# Supplementary Note: Sequence Changes in a Nanobody Directed at a Sulfolobaceae PIN Domain-Containing Protein

## Target and starting design

The target is a PIN domain-containing protein from Sulfolobaceae, and the sequence shown may be a single domain of it. PIN domains are common in enzymes that cut RNA.

Target sequence: MDNLLKFSGFNISSSGSTVDTLILLYPKLINLACLYIFNMFAVISPSAFGKLKEILGSNKNYKFVITTLGVSFAIKSGIDIDSALDRGVIVRAFSHKPPKVGNLPQYESEAIMVAFELNALLIAEDKDVINKAKELGVNAIPIEELLASS

The binder is a nanobody of 124 residues, which meets its target mainly through three variable loops, CDR1 to CDR3. Residues of both chains are numbered sequentially along the sequences shown.

Starting binder sequence: QVQLQESGGGLVQAGGSLRLSCAASGRTSNRYLMGWFRQAPGKEREFVAAVNLFDDKTYYADSVKGRFTISRDNAKNTVFLQMNSLKPEDTAVYYCAGTRRPIDGFYEENFDYWGKGTQVTVSS

A model of the two together, with the target as the first chain:
Amino acid sequence: MDNLLKFSGFNISSSGSTVDTLILLYPKLINLACLYIFNMFAVISPSAFGKLKEILGSNKNYKFVITTLGVSFAIKSGIDIDSALDRGVIVRAFSHKPPKVGNLPQYESEAIMVAFELNALLIAEDKDVINKAKELGVNAIPIEELLASS
Amino acid sequence: QVQLQESGGGLVQAGGSLRLSCAASGRTSNRYLMGWFRQAPGKEREFVAAVNLFDDKTYYADSVKGRFTISRDNAKNTVFLQMNSLKPEDTAVYYCAGTRRPIDGFYEENFDYWGKGTQVTVSS
């Protein structure tokens, strides 16, 4: 049972102290603990930018992400993104040229692709964004569902 | 873990057609590209065709363009290869393959998931 914070499987030592045996195993256990303490990512689709303040205040378990095309959309739309950035929202681009997902605009396509790449929750308001993300295996929820769970 | 199962291979006369199927099961949401490779006896495994599951864009090796068509059924996690105007040089084991993430180039080492292969034999 390697990836757990349990002491099973460490019964060792022929002549050494139990402390020495735990020290040899402890770096592996610390590494396993780091692997299980994940920052759960949630990507905020541009369709949800009208409620950024509610989203950022709703659930502190997520590391919130917006995309680079999302930032461009917010600037063009007059949406205050600066306060979200000050609160530690991460800006990410997709690692490659994002494919155009269905009939969605490219800034929504990038949000889906970043969520796919990060294995992250996608938070959106546009039902077409949510439905298309779900078809592609991305876990997507509307803002109302996020807020109801907090 | 994605598991891939090919079907539809067999013996066909030159000029004929076959349709290969590849059914995916397991954690199927971990797929980005799906496609086909083939390996003739004594040759390296070579790329045939692929489809991007996010935008349905298709890709073909030059040797099969215009004769082969890749398609998919979203509801059934199934990818198809329609092979028309078959030639004896199309004889090979055909492997379904998939990627977890975007790739640069359609090389064997860039694909994460593989089927067991299905034999296609084209007689003259």

Structures and outcomes here are all computed, not measured: they come from a model's own judgment of the interface. The model does not place the starting design reliably on the target, so none of its residues can be assigned a contact. Each mutant below is compared with the current lead, the best design so far, which at first is this starting binder.

## N30→R + Y32→I

Both changes lie in CDR1 of the binder. N30→R replaces a small polar side chain with a long, positively charged one, and Y32→I replaces an aromatic ring with a smaller aliphatic chain. Neither old residue has a dependable contact.

Binding of this binder to the target, given N30→R + Y32→I, is predicted to drop. The mutant is not placed reliably either, so the contacts offer no explanation. The starting design remains the current lead.

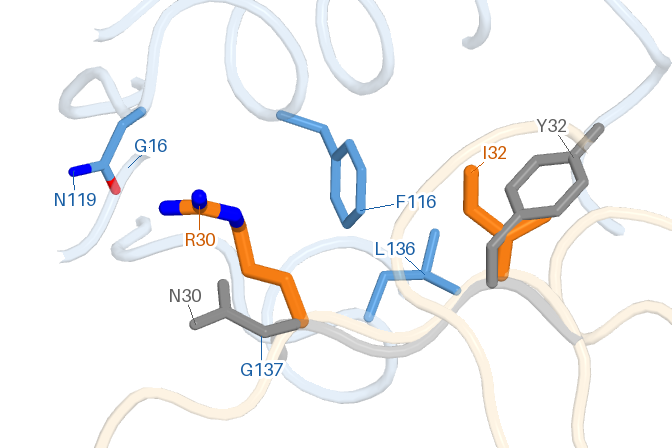
Close-up of N30→R and Y32→I, with the old binder laid onto the new pose; old side chains are gray, new ones orange, and target residues, including F116, N119 and L136, blue. The close-ups each come from a single predicted structure, whose polar contacts are dashed; the text goes by what most predictions agree on, which may be fewer bonds.

## L53→F + F54→Y + D55→S

These three neighbors sit in CDR2. L53→F adds a ring, F54→Y adds a hydroxyl group to one, and D55→S removes a negative charge. What the old residues touch is unknown.

Predicted binding verdict for L53→F + F54→Y + D55→S in the binder: worsened. The new side chains have no trustworthy position, so the drop cannot be traced to any one of them. The current lead is unchanged.

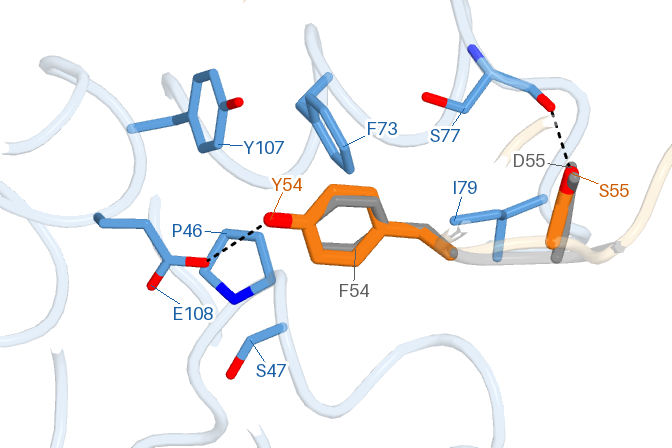
Close-up of F54→Y and D55→S, with the old binder laid onto the new pose and target residues including F73, I79 and Y107.

## S29→Q + D55→R

S29→Q, in CDR1, lengthens a polar side chain. D55→R, in CDR2, swaps a negative charge for a positive one. Neither old residue has an assigned contact.

It is binding to the target that is assessed for the S29→Q + D55→R mutant, and it is predicted to bind less strongly than the current lead. With no reliable placement, a charge effect at position 55 is possible but cannot be shown. The starting design stays in place.

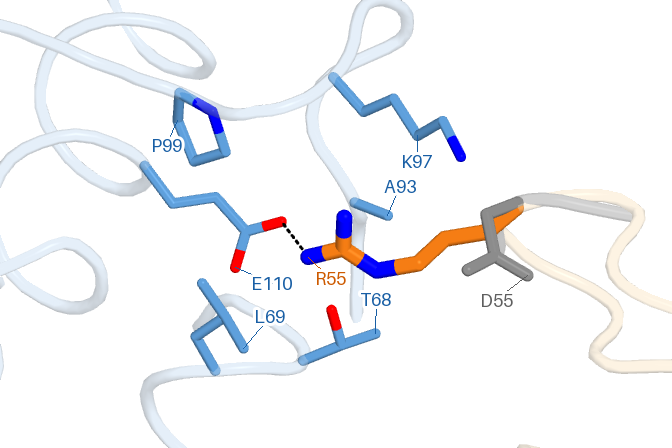
Close-up of D55→R, with the old binder laid onto the new pose and target residues including K97, P99 and E110.

## R31→M + F54→L + R101→Y

One change falls in each loop. R31→M (CDR1) and R101→Y (CDR3) each remove a positive charge, and F54→L (CDR2) trades a ring for a branched aliphatic chain. The old contacts are again undefined.

Computed binding was evaluated for R31→M + F54→L + R101→Y, which hurts it. The model still gives no dependable interface, and the cause stays open. The current lead does not change.

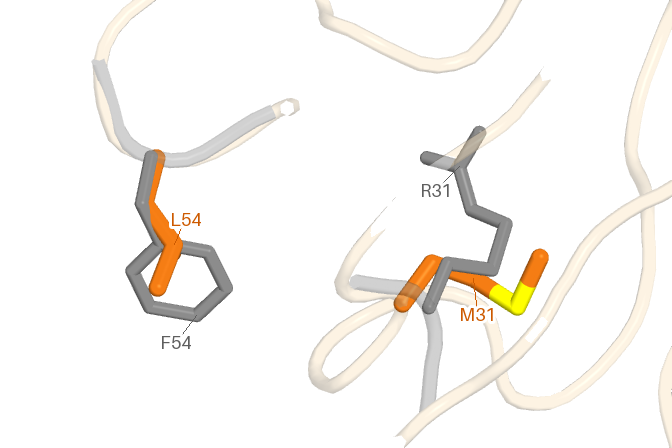
Close-up of F54→L and R31→M, with the old binder laid onto the new pose; no target residue is close enough to be drawn.

## Y32→L + L53→F + R101→S

Y32→L (CDR1) removes a ring, L53→F (CDR2) adds one, and R101→S (CDR3) replaces a long charged side chain with a short polar one. None of the old residues has a known partner.

Binding of this binder to the target, given these changes, is predicted to drop. The mutant has no trustworthy pose, so nothing separates the three effects. The starting design is still the current lead.

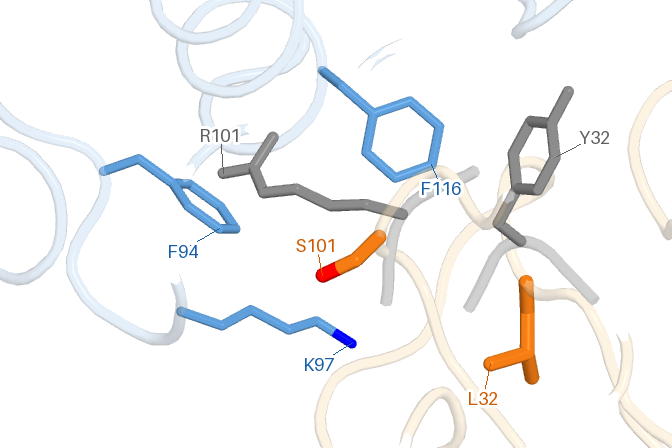
Close-up of Y32→L and R101→S, with the old binder laid onto the new pose and target residues F94, K97 and F116.

## S29→F + N30→R + L53→I

S29→F and N30→R, in CDR1, bring in a ring and a positive charge. L53→I, in CDR2, moves the branch of an aliphatic side chain. The old residues have no assigned contacts.

Predicted binding verdict for S29→F + N30→R + L53→I in the binder: improved, by a large margin. The binder now has a confident placement. The side chain of R30 hydrogen-bonds to the backbone of the target's F116 and packs against that residue. I53 only grazes L136, and F29 has no lasting contact. The arginine's reach and charge plausibly help, but the three changes are not separated. All three carry forward in the new current lead.

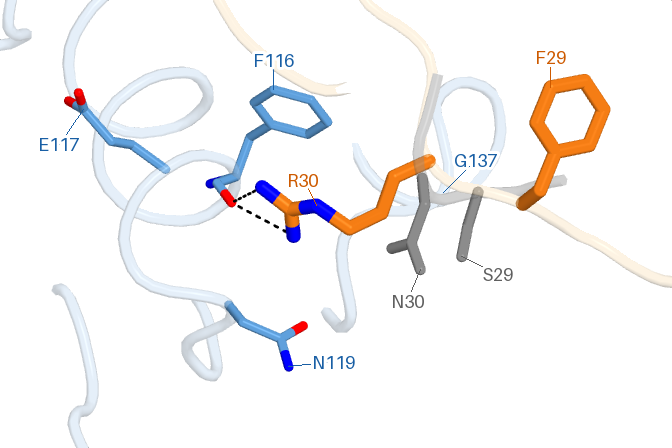
Close-up of N30→R and S29→F, with target residues F116, E117, N119 and G137.

## F54→M + R100→K + P102→Y

In the current lead, F54 (CDR2) lies against P99, M113, F116 and L136 of the target. In CDR3, R100 makes slight contact with F116, and P102 rests on F94 and H96. The changes put a flexible thioether chain at 54, a different positive charge at 100 and an aromatic ring at 102.

It is binding to the target that is assessed for this mutant, and it is predicted to bind far less strongly than the current lead. The pose shifts. M54 touches V101, M113 and L136 and forms a backbone-to-backbone hydrogen bond with G102, while K100 still only brushes F116. R30 gains N119, and R31 gains hydrogen bonds to the backbone of E135 and L136. However, Y102 keeps only H96, Y32 loses F94 and M113, and D55 loses P99. The lost cover over F94 may be part of the cost. The changes are dropped.

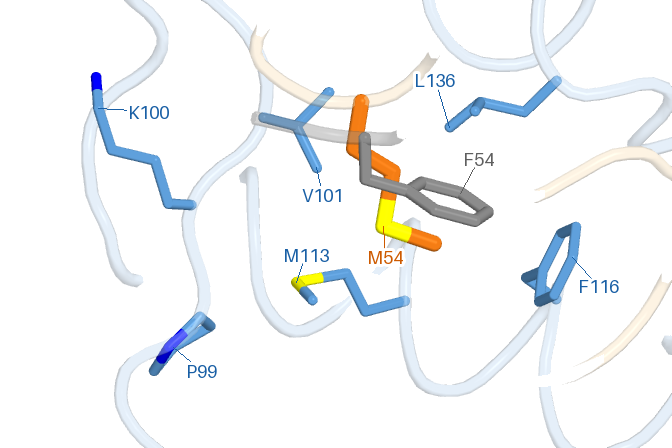
Close-up of F54→M, with target residues including P99, M113, F116 and L136.

## Y32→H + N52→W

In the current lead, Y32 (CDR1) packs against F94, M113 and F116, and N52 (CDR2) lightly meets P99. Y32→H gives a smaller, more polar ring, and N52→W a much larger one.

Computed binding was evaluated for Y32→H + N52→W, which hurts it badly. The confident placement disappears, so no new contacts can be read. Histidine's polarity may suit the greasy surface around position 32 poorly, though N52→W could be equally to blame. The current lead stands.

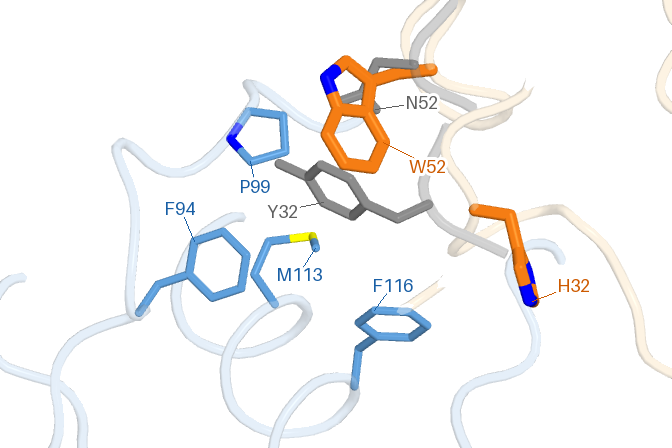
Close-up of Y32→H and N52→W, with the mutant laid onto the earlier design's pose and target residues F94, P99, M113 and F116.

## R30→T + F54→H + D55→M

R30 holds the backbone of F116 and packs on that residue, F54 lies against P99, M113, F116 and L136, and D55 touches P99. The new residues are a short polar threonine, a polar ring and a nonpolar methionine.

Binding of this binder to the target, given these changes, is predicted to drop sharply. No reliable interface remains. Histidine is a more polar partner than phenylalanine for the mostly nonpolar patch under position 54, which may contribute, but the three effects are not isolated. The current lead is kept.

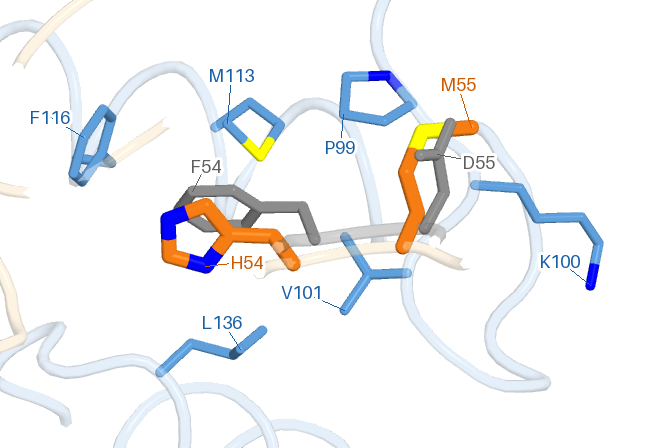
Close-up of F54→H and D55→M, with the mutant laid onto the earlier design's pose and target residues including P99, M113 and L136.

## F54→M + P102→Y

This pair was seen earlier alongside R100→K; here R100 stays. In the current lead, F54 covers P99, M113, F116 and L136, and P102 covers F94 and H96.

Predicted binding verdict for F54→M + P102→Y in the binder: much worsened. The placement is no longer dependable. Since the pair does badly with or without R100→K, that change is not needed for the loss. Which member of the pair matters more is unresolved, and neither is carried forward.

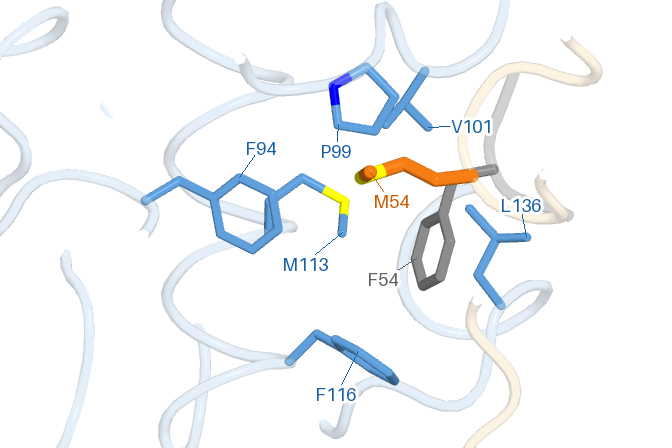
Close-up of F54→M, with the mutant laid onto the earlier design's pose and target residues including P99, M113, F116 and L136.

## Y32→I + R100→K + P102→Y

Y32 sits against F94, M113 and F116; R100 only skims F116; P102 meets F94 and H96. The changes place a compact aliphatic chain at 32, lysine at 100 and tyrosine at 102.

It is binding to the target that is assessed for this mutant, and it is predicted to bind more strongly than the current lead. The pose shifts. I32 keeps M113 and F116, K100 still has only slight contact with F116, and Y102 covers F94, H96 and M113. R30 adds N119, and R31 hydrogen-bonds to the backbone of E135 and L136. F54 loses F116, and D104 loses its hydrogen bond to H96. Y102 may take over the cover of F94 that position 32 gives up. All three changes join the lead.

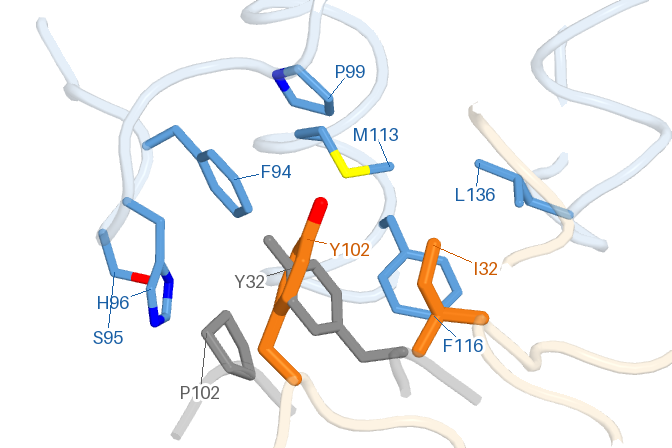
Close-up of Y32→I and P102→Y, with target residues including F94, H96, M113 and F116.

## R30→P + I53→R + K100→R

R30 hydrogen-bonds to the backbone of F116 and packs on F116 and N119. I53 now packs on L136, and K100 lightly touches F116. The changes bring a rigid proline, a charged arginine in place of an aliphatic chain, and a different positive charge.

Computed binding was evaluated for R30→P + I53→R + K100→R, which hurts it badly. The reliable pose is lost. Proline has no charged side chain with which to replace arginine's hydrogen bond, a likely but unisolated cause. The current lead is unchanged.

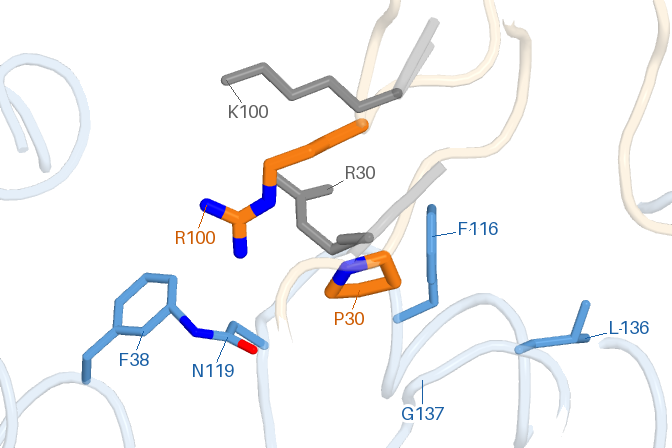
Close-up of R30→P and K100→R, with target residues including F116, N119 and L136.

## F54→M + G105→E

F54 now packs against P99, V101, S109, I112, M113, K132 and L136, and its backbone hydrogen-bonds to K132. G105, in CDR3, has no lasting contact. The changes bring back methionine at 54 and add a negative charge at 105.

Binding of this binder to the target, given F54→M + G105→E, is predicted to rise. M54 keeps P99, V101, M113 and L136 and pairs backbone to backbone with G102. E105 still touches nothing steadily. Elsewhere, T28 gains G137, I53 gains E135 and K100 packs on F116. Methionine's flexibility may suit this patch once I32 and Y102 are in place. Both changes are carried forward.

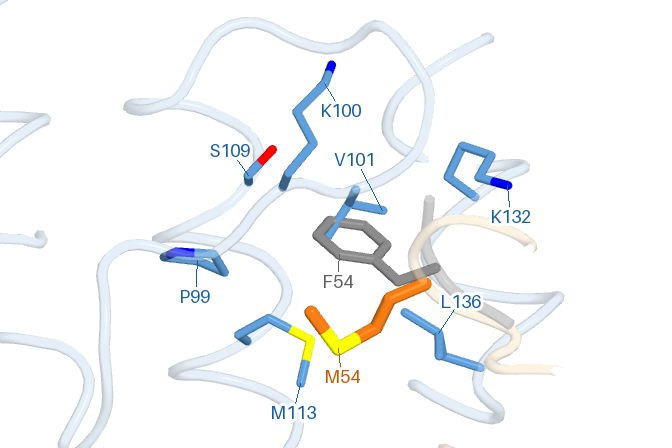
Close-up of F54→M, with target residues including P99, V101, M113, K132 and L136.

## N52→G + I53→Q + Y102→F

N52 has no lasting contact, I53 packs on E135 and L136, and Y102 on F94 and H96. The changes remove a side chain, make position 53 polar and strip the hydroxyl group from the tyrosine.

Predicted binding verdict for N52→G + I53→Q + Y102→F in the binder: much worsened. No dependable placement survives. Glutamine's polar end may be a poor match for L136, but the other two changes could contribute. The current lead remains.

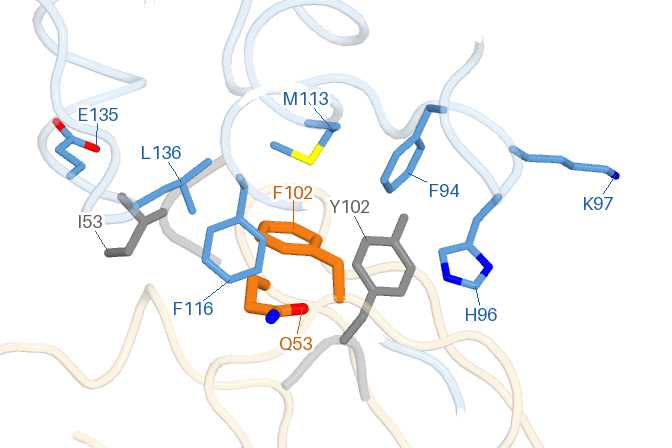
Close-up of Y102→F and I53→Q, with target residues including F94, H96, E135 and L136.

## R30→K + I53→L + Y102→R

R30 bonds to the backbone of F116, packs on F116 and N119, and hydrogen-bonds to N119. I53 lies on E135 and L136, and Y102 on F94 and H96. The changes keep a positive charge at 30, shift the branch at 53 and replace a ring with a charge at 102.

It is binding to the target that is assessed for this mutant, and it is predicted to bind far less strongly than the current lead. K30 keeps both hydrogen bonds but no longer packs on N119. L53 has only a backbone hydrogen bond to K132. R102 merely grazes F94, H96, K97 and P99, while I32 loses M113 and K100 loses F116. Arginine at 102 gives up the aromatic ring and brings a positive charge near K97, a plausible part of the cost. The changes are not kept.

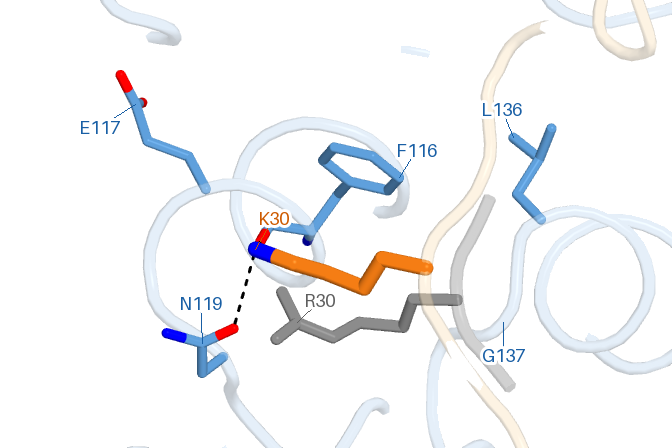
Close-up of R30→K, with target residues including F116, N119 and L136.

## Overall best design

The best design is the F54→M + G105→E mutant, predicted to bind far better than the starting design. It carries S29→F, N30→R, Y32→I, L53→I, F54→M, R100→K, P102→Y and G105→E.

Final binder sequence: QVQLQESGGGLVQAGGSLRLSCAASGRTFRRILMGWFRQAPGKEREFVAAVNIMDDKTYYADSVKGRFTISRDNAKNTVFLQMNSLKPEDTAVYYCAGTKRYIDEFYEENFDYWGKGTQVTVSS

Besides the loop contacts described above, its framework contributes: R72 forms a salt bridge with E135, although it also lies near the like-charged K132, and N74 packs on E135.

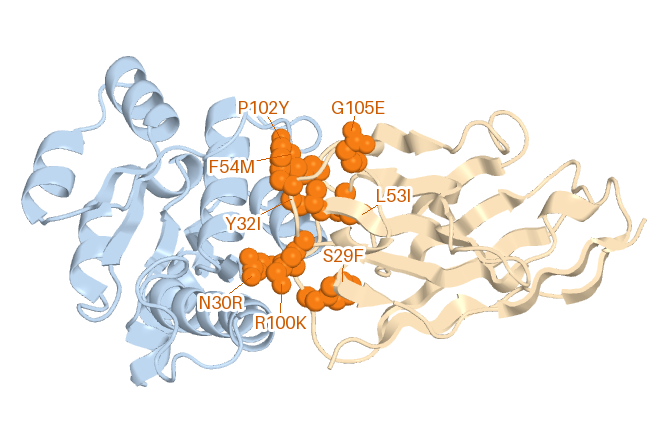
The whole final complex, with the target pale blue, the binder pale orange, and the side chains that differ from the start shown as orange spheres.

## What this target wants from a binder

The predictions favor a binder that covers the nonpolar patch formed by F94, P99, V101, M113, F116 and L136, and that also hydrogen-bonds to the backbone around it.

In CDR1, position 30 favors arginine, which reaches F116 and N119. Threonine, proline and lysine all appear in weaker mutants, though always with other changes. R31 is worth keeping for its bonds to the backbone of E135 and L136. Position 32 favors a nonpolar side chain over M113 and F116. Isoleucine does well there only in the later setting, and histidine appears in a mutant that loses its pose.

In CDR2, position 53 favors isoleucine against E135 and L136; arginine, glutamine and leucine all accompany large predicted losses. Position 54 needs a nonpolar side chain, but its best choice depends on its neighbors: methionine accompanies losses while Y32 is present and a gain once I32 and Y102 are there.

In CDR3, position 102 favors tyrosine over F94 and H96, again in the right setting, and arginine is best avoided there. Lysine at 100 is compatible with the best design. The parts played by F29 and E105, which touch nothing steadily, remain unexplained.

The wider lesson is to judge a change in its setting, since the same substitution can accompany a predicted loss in one background and a gain in another.